Mutations in a minibinder against a Paenibacillus thioredoxin domain-containing protein

The starting design is an 86-residue minibinder with no reliably predicted position on its target, a thioredoxin domain-containing protein from Paenibacillus. The target sequence may cover only one domain of that protein. All structures and binding effects here are computed, not measured, and may be mistaken.

Target sequence: MRKHPAFRRLTMGSVTVIELTEEDLIRKVGEREGEFAVLVYTPLCGTCKLALRMFGIVSEAIPGMAVYQCNINFAPMAVRTWNLTTVPSVLLFNEGQLIDRLNRIQSVDALFRFFKRETNGDT

Starting design: QLDLDEDNIVLVFWVGSTRYQIYKDGSFLATDYELGRSTVELKNLNSKESVRRFRRKLAEEENGGDEDDEEEIDEEIEEILEQYNQ

This is the structural model for those sequences.
């Protein structure tokens, strides 16, 4: 039986984002872990590959932010629980709650503002 | 006649940014929420084997023939198809 790696390193210019299984994601939320972000993706998605690069860059610019990636095709319970429909998207969790999501990852700057909670970007 | 009731969905998966819902009657609904597009087609997707071929063809079209990802994609396809027996 082949398993998803519990830990997978994707390197593009030294940036690493840890793969999170659906089971671990649900556990982190159920245990009310502190703030963390998850990039929801598929491997066949060019915009997802670009988003992963941006996600890694921004995560290194914000120390202390725990960041992960999760393949939506292996996450049917998460899909139902949080009504996941689009990829790529970023989910922001804090203490047992999905507190925000970003369904269009347009730039490093936009993602950086999202992590800083400055995503009322119509200003 | 196409019946798009959620009770008739036998499989859901994504290829690229597009969500595919496969129905008991062998049809599918493809939706891209970012682009606001959806299509419904009757495709005779009435067996695990036909869905596998369909999913692989979609993956090849999205991946542009890049072989670096093929083994991981094949593993993904088989994991998704385990859900089809519902």
């Amino acid at each position: 039986m082949r398993k998803h790696p519990a830990f997978r390193r994707l390197t593009m210019g030294s940036v690493t984002v840890i793969e999170l299984t659906e089971e671990d994601l649900i556990r982190k939320v159920g245990e009310r872990e502190g703030e963390f972000a998850v990039l929801v993706y598929t491997p066949l998605c060019g915009t997802c590959k670009l988003a992963l690069r941006m996600f890694g860059i921004v995560s290194e610019a914000i120390p202390g932010m725990a960041v992960y990636q999760c393949n939506i095709n292996f996450a049917p319970m998460a899909v139902r629980t949080w009504n996941l429909t689009t990829v790529p998207s970023v989910l922001l969790f804090n203490e047992g709650q999905l507190i925000d999501r970003l369904n269009r990852i347009q730039s490093v700057d936009a993602l950086f503002r999202f992590f800083k909670r400055e995503t009322n970007g119509d200003t | 006649q196409l019946d798009l009731d959620e009770d008739n969905i036998v499989l859901v998966f994504w290829v690229g940014s597009t969500r595919y819902q496969i129905y008991k009657d062998g049809s599918f609904l493809a939706t891209d929420y970012e682009l606001g597009r959806s299509t419904v087609e009757l495709k005779n997707l009435n067996s695990k084997e036909s869905v596998r071929r369909f999913r692989r063809k979609l993956a090849e079209e999205e991946n542009g023939g890049d072989e670096d990802d093929e083994e991981e994609i094949d593993e993904e396809i088989e994991e998704i198809l385990e859900q089809y027996n519902q």

Each trial mutates the reference, meaning the best design so far, and is compared with it. Residues belong to the binder unless identified as the target's.

1. p.Gln83Phe, in helix 2, has a large positive predicted effect. The binder acquires a defined pose, with Phe83 resting against target Phe74 and Pro76. An aromatic ring suits these nonpolar rings better than a polar amide does, and probably supplies an anchor that was missing. This variant becomes the reference.

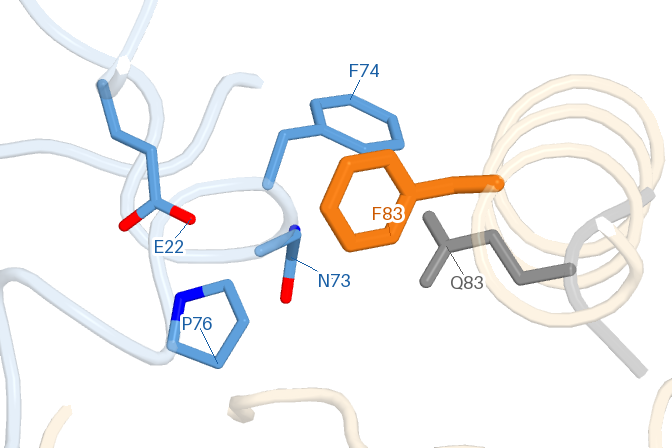
p.Gln83Phe near target Asn73, Phe74 and Pro76, with the old binder overlaid on the new pose (old side chain gray, new one orange, target residues blue). Dashes in these pictures mark polar contacts in a single prediction; the text follows the consensus of the predictions, so the two can differ.

2. With p.Phe13Gly/p.Glu79Phe/p.Tyr84Ile, computed binding goes down sharply, and the pose becomes uncertain. In the reference, Phe13 in strand 1 grazes target Asn73, while in helix 2 Glu79 lies against target Phe74 and Tyr84 brushes target Asn73 and Pro76. Glycine may destabilize the strand, but the three effects cannot be separated. None is kept.

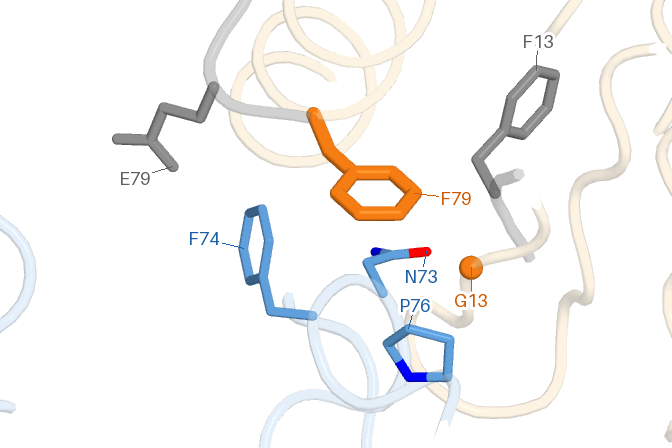
p.Glu79Phe and p.Phe13Gly overlaid on the reference pose, with target Asn73, Phe74 and Pro76.

3. p.Phe13Tyr/p.Gly16Asp/p.Glu76Asp/p.Tyr84Phe comes out far behind in the prediction. No dependable pose remains. The aromatic exchanges affect marginal contacts, whereas Glu76 in helix 2 hydrogen-bonds to target Asn73 in the reference, and loop residue Gly16 just reaches target Val87. A shorter acid or a crowded loop could each be responsible. The set is discarded.

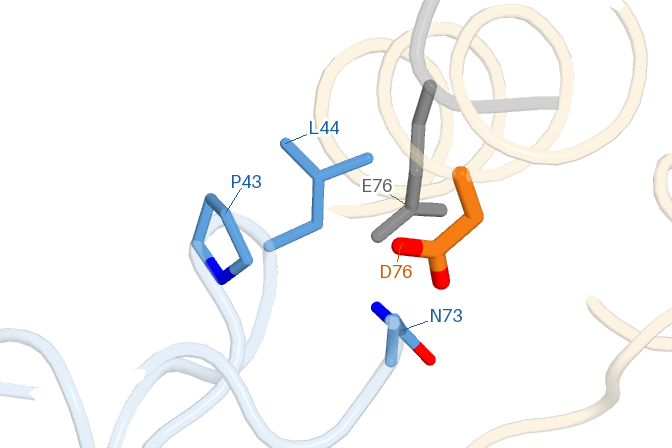
p.Glu76Asp overlaid on the reference pose, with target Pro43, Leu44 and Asn73.

4. p.Glu79Leu is predicted to be strongly deleterious and is dropped. Leu79 keeps the helix 2 contact with target Phe74 and adds target Pro5, but the binder shifts. The branched side chain may fit poorly in the previous arrangement. An extra hydrophobic contact does not by itself make a better design.

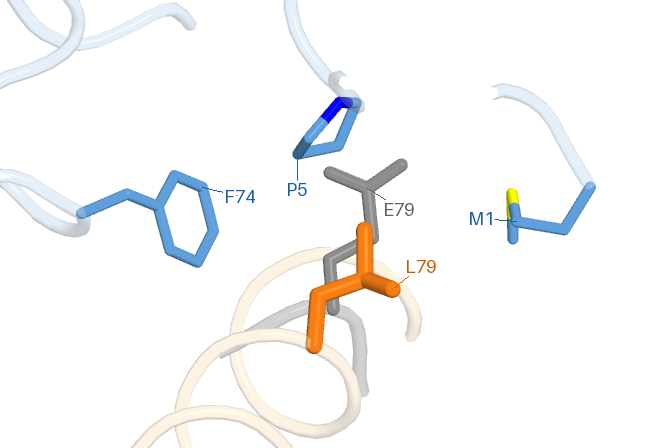
p.Glu79Leu with target Met1, Pro5 and Phe74.

5. For p.Asp68Glu, the predicted effect is negative. Neither acid at this helix 2 position touches the target consistently, and the charge is unchanged, so the contacts do not explain the result. Asp68 stays.

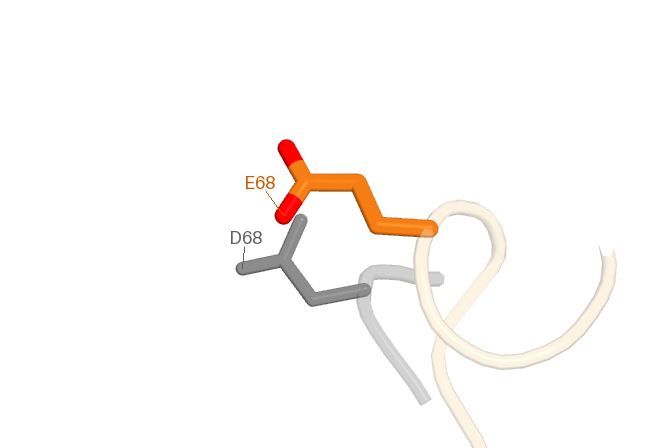
p.Asp68Glu, with no target residue near enough to be drawn.

6. Computed binding goes down steeply with p.Ser17Gly. In the reference, this loop serine hydrogen-bonds to the backbone of target Val87, and the variant has no settled pose. Glycine removes the hydroxyl and makes the loop more flexible, either of which could matter. The reference is unchanged.

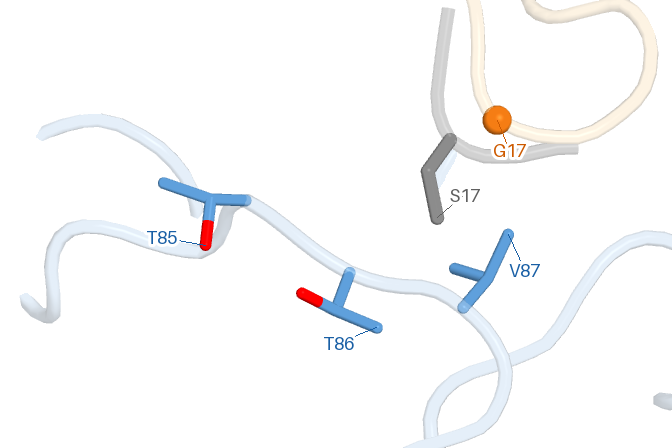
p.Ser17Gly overlaid on the reference pose, with target Thr85, Thr86 and Val87.

7. p.Ile73Arg, in helix 2, falls well behind in the prediction. Both side chains only skim target Leu44, but the pose moves. Trp14 gains a hydrogen bond to the backbone of target Thr85, Arg19 packs against the same residue, and the Gly16 backbone bonds to target Thr42, while Ser17 loses its bond to target Val87. A long, charged side chain seems ill suited beside the leucine. Ile73 is retained.

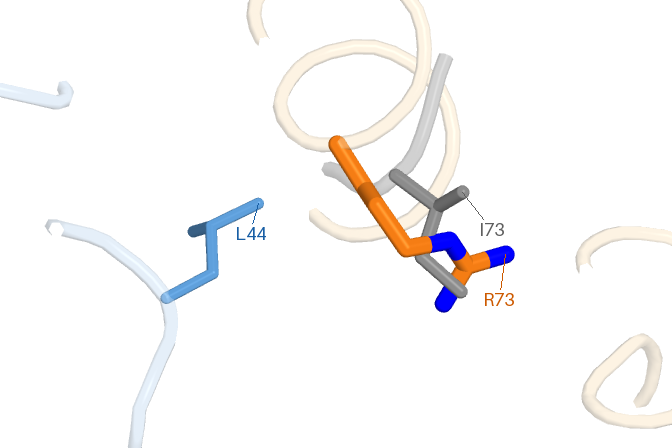
p.Ile73Arg with target Leu44.

8. The predicted effect of p.Val12Leu/p.Ile73Tyr/p.Phe83Leu is strongly negative. The variant cannot be placed with confidence. Val12 in strand 1 and Ile73 have only glancing contacts in the reference, with target Asn73 and Leu44 respectively, whereas Phe83 sits against target Phe74 and Pro76. Loss of that ring is a plausible cause given trial 1, although it is not isolated here. All three mutations are dropped.

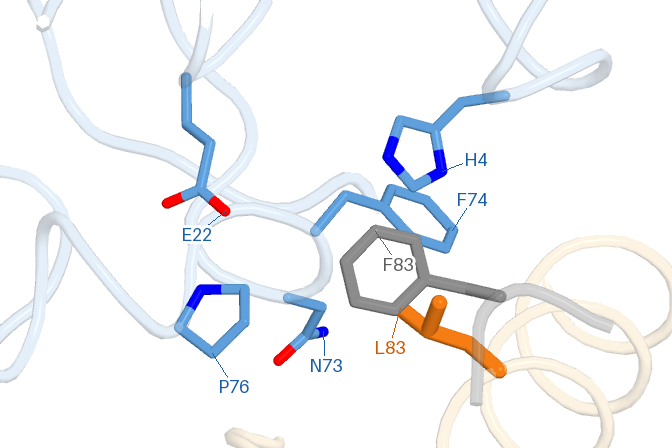
p.Phe83Leu with target His4, Glu22, Asn73, Phe74 and Pro76.

9. p.Val15Ile is predicted to be highly deleterious. Val15 in strand 1 has no persistent target contact, yet one added methylene group leaves the pose undefined. The contacts offer no explanation, though packing within the binder may be disturbed. Valine stays.

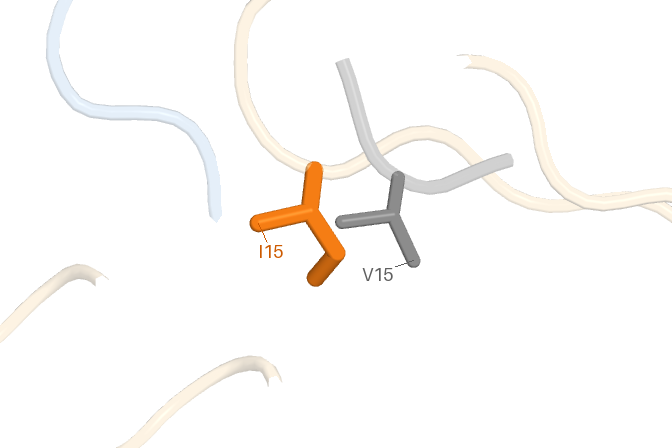
p.Val15Ile, with no target residue within drawing range.

10. p.Gly65Phe/p.Glu72Gln/p.Ile73Ala/p.Glu79Ala comes out ahead in the prediction. The binder repositions. In helix 2, Gln72 lies against target Pro43 where glutamate met target Leu44, Ala73 packs on that leucine more fully than isoleucine did, and Ala79 keeps contact with target Phe74. Loop position 65 has no stable contact before or after. Elsewhere, Gly16 forms a backbone-to-backbone hydrogen bond with target Leu44, Asp69 forms a salt bridge with target Lys49, and Glu76 meets target Pro43, while Ser17 loses its bond to target Val87. The alanines may let the helix approach more closely, but no single mutation can be credited. All four enter the reference.

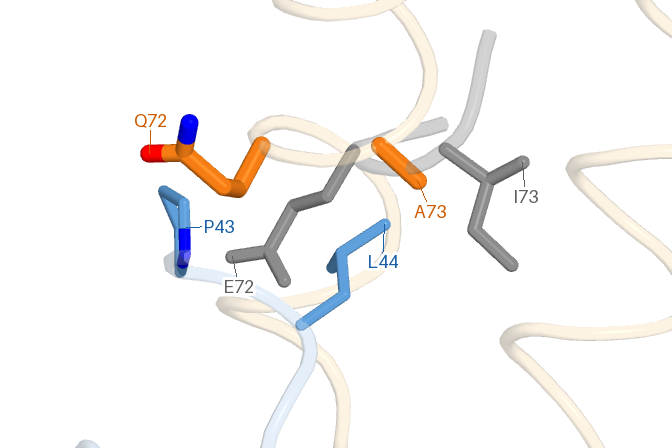
p.Glu72Gln and p.Ile73Ala with target Pro43 and Leu44.

11. On this background, p.Val15Ile sends computed binding far down. Val15 lightly touches target Leu44, and Ile15 does not hold that contact. Trp14 gains a bond to the backbone of target Thr85 and Tyr84 packs against target Pro76, but the Gly16 backbone bond, the Asp69 salt bridge and the Gln72 contact all disappear. Together with trial 9, this suggests little room for a larger side chain. The mutation is not kept.

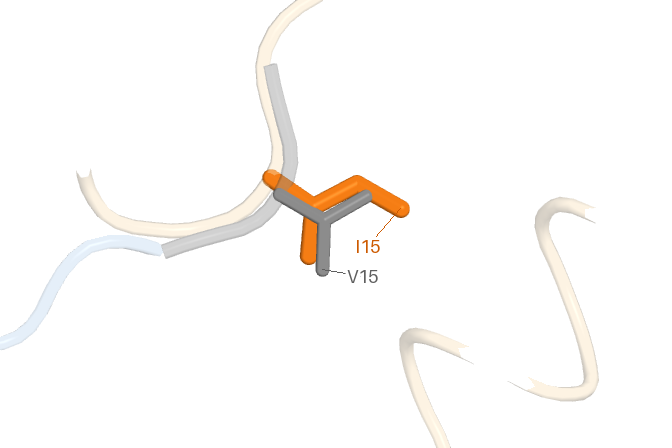
p.Val15Ile with the old binder overlaid on the new pose and no target residue close enough to show.

12. p.Ser17Asn is predicted to be beneficial. Ser17 only grazes target Val87 in the reference, whereas Asn17 hydrogen-bonds to its backbone and rests against target Thr86. The longer amide probably spans a gap that the hydroxyl no longer bridges, consistent with the cost of removing the side chain in trial 6. Asn17 is carried forward.

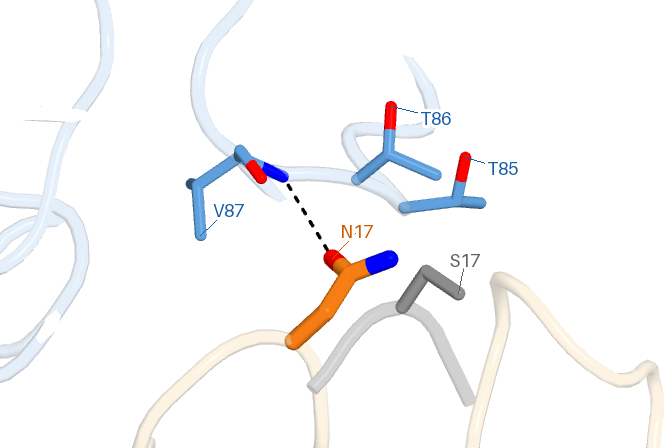
p.Ser17Asn with target Thr85, Thr86 and Val87.

13. The combination p.Arg55Gln/p.Ala79Val/p.Gln86Val comes out behind in the prediction. Position 55 in helix 1 loses light contacts with target Thr42, Leu44 and Asn73, and Val79 keeps target Phe74 but not Pro5. The terminal residue 86 gives up its packing on target Arg2 and its bond to the backbone of target Lys3, and the Phe83 backbone no longer bonds to that arginine. Trp14 and Ala73 also lose contacts. Gains at Val15, Asp66 and Glu76 evidently do not compensate, perhaps because the hold on the target's N-terminal segment loosens. The reference stands.

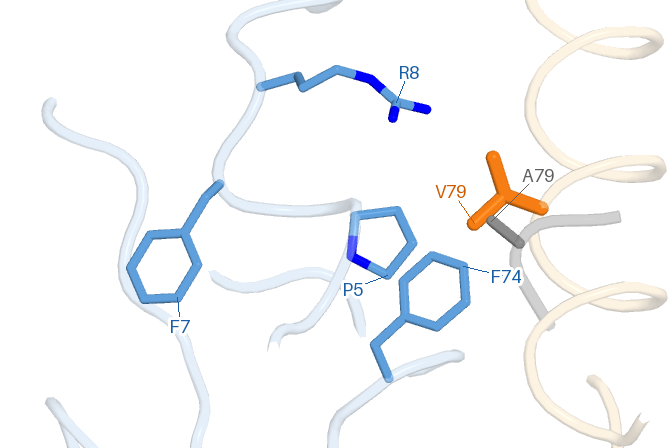
p.Ala79Val with target Pro5, Phe7, Arg8 and Phe74.

14. p.Asn17Thr/p.Arg19Trp/p.Asp69Gln/p.Ala79Met has a large negative predicted effect. No reliable pose is found. The set replaces the amide that bonds to target Val87, removes the charge paired with target Lys49, and adds bulk where Ala79 meets target Pro5 and Phe74. It also puts tryptophan in strand 2, where Arg19 brushes target Val79. Any of these could contribute, and none is adopted.

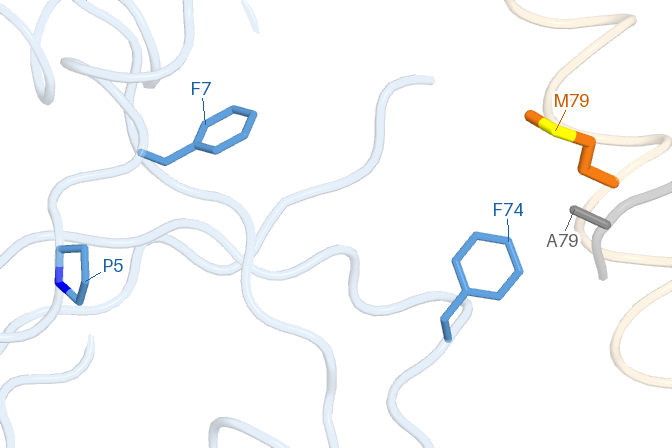
p.Ala79Met with target Pro5, Phe7 and Phe74.

15. With p.Gly16Ala/p.Ala59Asn/p.Gln72Ala, the design ends up far behind in the prediction. Ala16 makes only faint contacts with target Leu44, Cys45 and Val87 in place of glycine's backbone bond. In helix 1, Asn59 merely grazes the target leucine that Ala59 packs against, and Ala72 does not reach target Pro43. Trp14 also loses target Thr42, and Tyr84 loses target Arg2. The fit around the target's Thr42–Cys45 loop appears to suffer at several points, and the set is rejected.

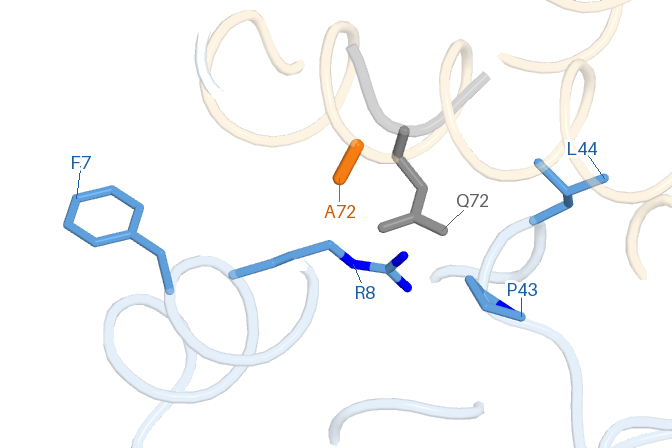
p.Gln72Ala with target Phe7, Arg8, Pro43 and Leu44.

16. Computed binding goes up with p.Leu2Val/p.Phe65Val/p.Glu71Leu. Val65 packs against target Leu44 and Cys45, where phenylalanine only brushed the leucine. Position 2, in a loop, stays clear of the target, and position 71 in helix 2 gives up a slight contact with target Arg8. Val15 and Arg55 now pack on target Leu44 and the Trp14 backbone bonds to target Thr42, although Gln72 leaves target Pro43. A better fit of the compact valine is a likely explanation, but it is not tested alone. All three mutations join the reference.

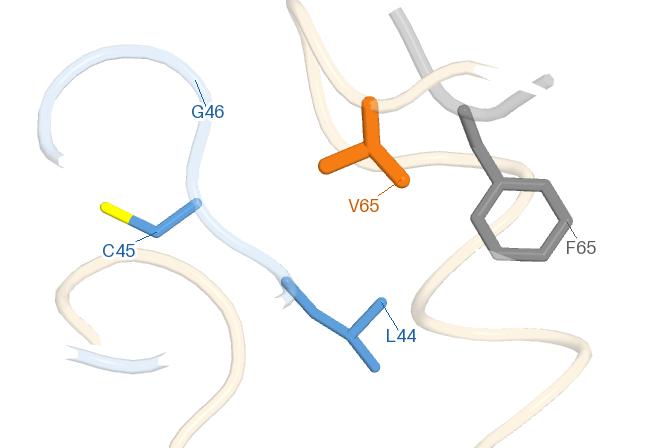
p.Phe65Val with target Leu44, Cys45 and Gly46.

17. p.Glu76Asp is predicted to be severely deleterious. Glu76 packs against target Pro43 and Phe74 and hydrogen-bonds to target Asn71 and Asn73. Asp76 makes neither bond and hardly reaches the two rings. Ala79 also loses target Pro5, and Phe83 loses its backbone bond to target Arg2 and its contact with target Lys3. Because the charge is conserved, reach is probably what matters, and this may also have contributed in trial 3. Glu76 is retained.

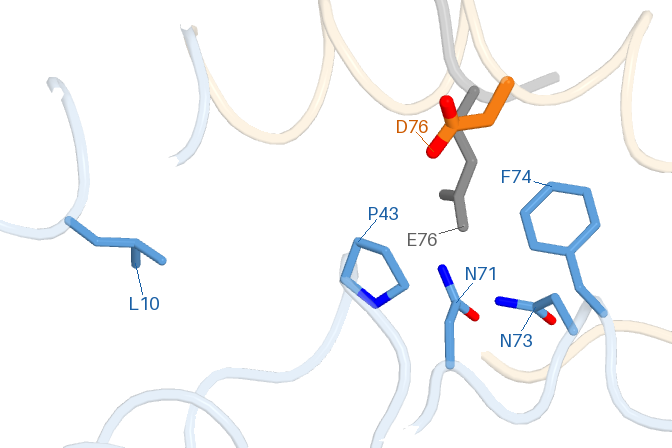
p.Glu76Asp with target Leu10, Pro43, Asn71, Asn73 and Phe74.

The best design overall is the one from trial 16, which differs from the start by p.Leu2Val/p.Ser17Asn/p.Gly65Val/p.Glu71Leu/p.Glu72Gln/p.Ile73Ala/p.Glu79Ala/p.Gln83Phe. It comes out far ahead of the start in the prediction and has a confidently modelled interface.

Final design: QVDLDEDNIVLVFWVGNTRYQIYKDGSFLATDYELGRSTVELKNLNSKESVRRFRRKLAEEENGVDEDDELQADEEIEAILEFYNQ

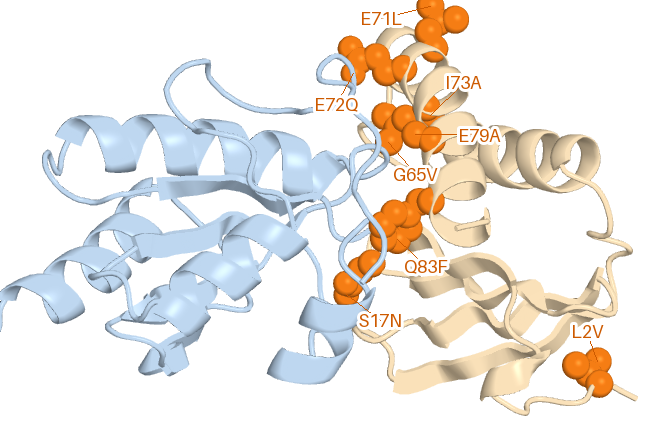
The final complex, with the target pale blue, the binder pale orange and side chains that differ from the start as orange spheres.

The predictions favor an aromatic anchor at position 83, where phenylalanine covers target Phe74, Pro76 and the Arg2–Pro5 segment. Ala79, Ile80, Tyr84 and Gln86 extend this patch. A second patch surrounds target Leu44 with mostly compact, nonpolar side chains, Val15, Ala59, Val65 and Ala73, joined by Arg55. Trp14 packs on target Thr42, Ile72 and Val79, and Gly16 and Asn63 pair through their backbones with target Leu44 and Gly46.

At polar positions, the predictions favor side chains long enough to reach their partners: glutamate at 76 for target Asn71 and Asn73, and asparagine at 17 for the backbone of target Val87. The acids Asp66 and Asp69 complement target Lys49. Support is strongest for Phe83, Asn17, Glu76 and Val15, each compared with an alternative in a single mutation, while the other preferences rest on combined mutations or modelled contacts.

The substitutions that the predictions disfavor on their own are isoleucine at 15, glycine at 17, glutamate at 68, arginine at 73, aspartate at 76 and leucine at 79. Replacing Gly16 or placing any hydrophobic residue larger than alanine at 79 also calls for caution, since every variant that does so has lower computed binding than its reference.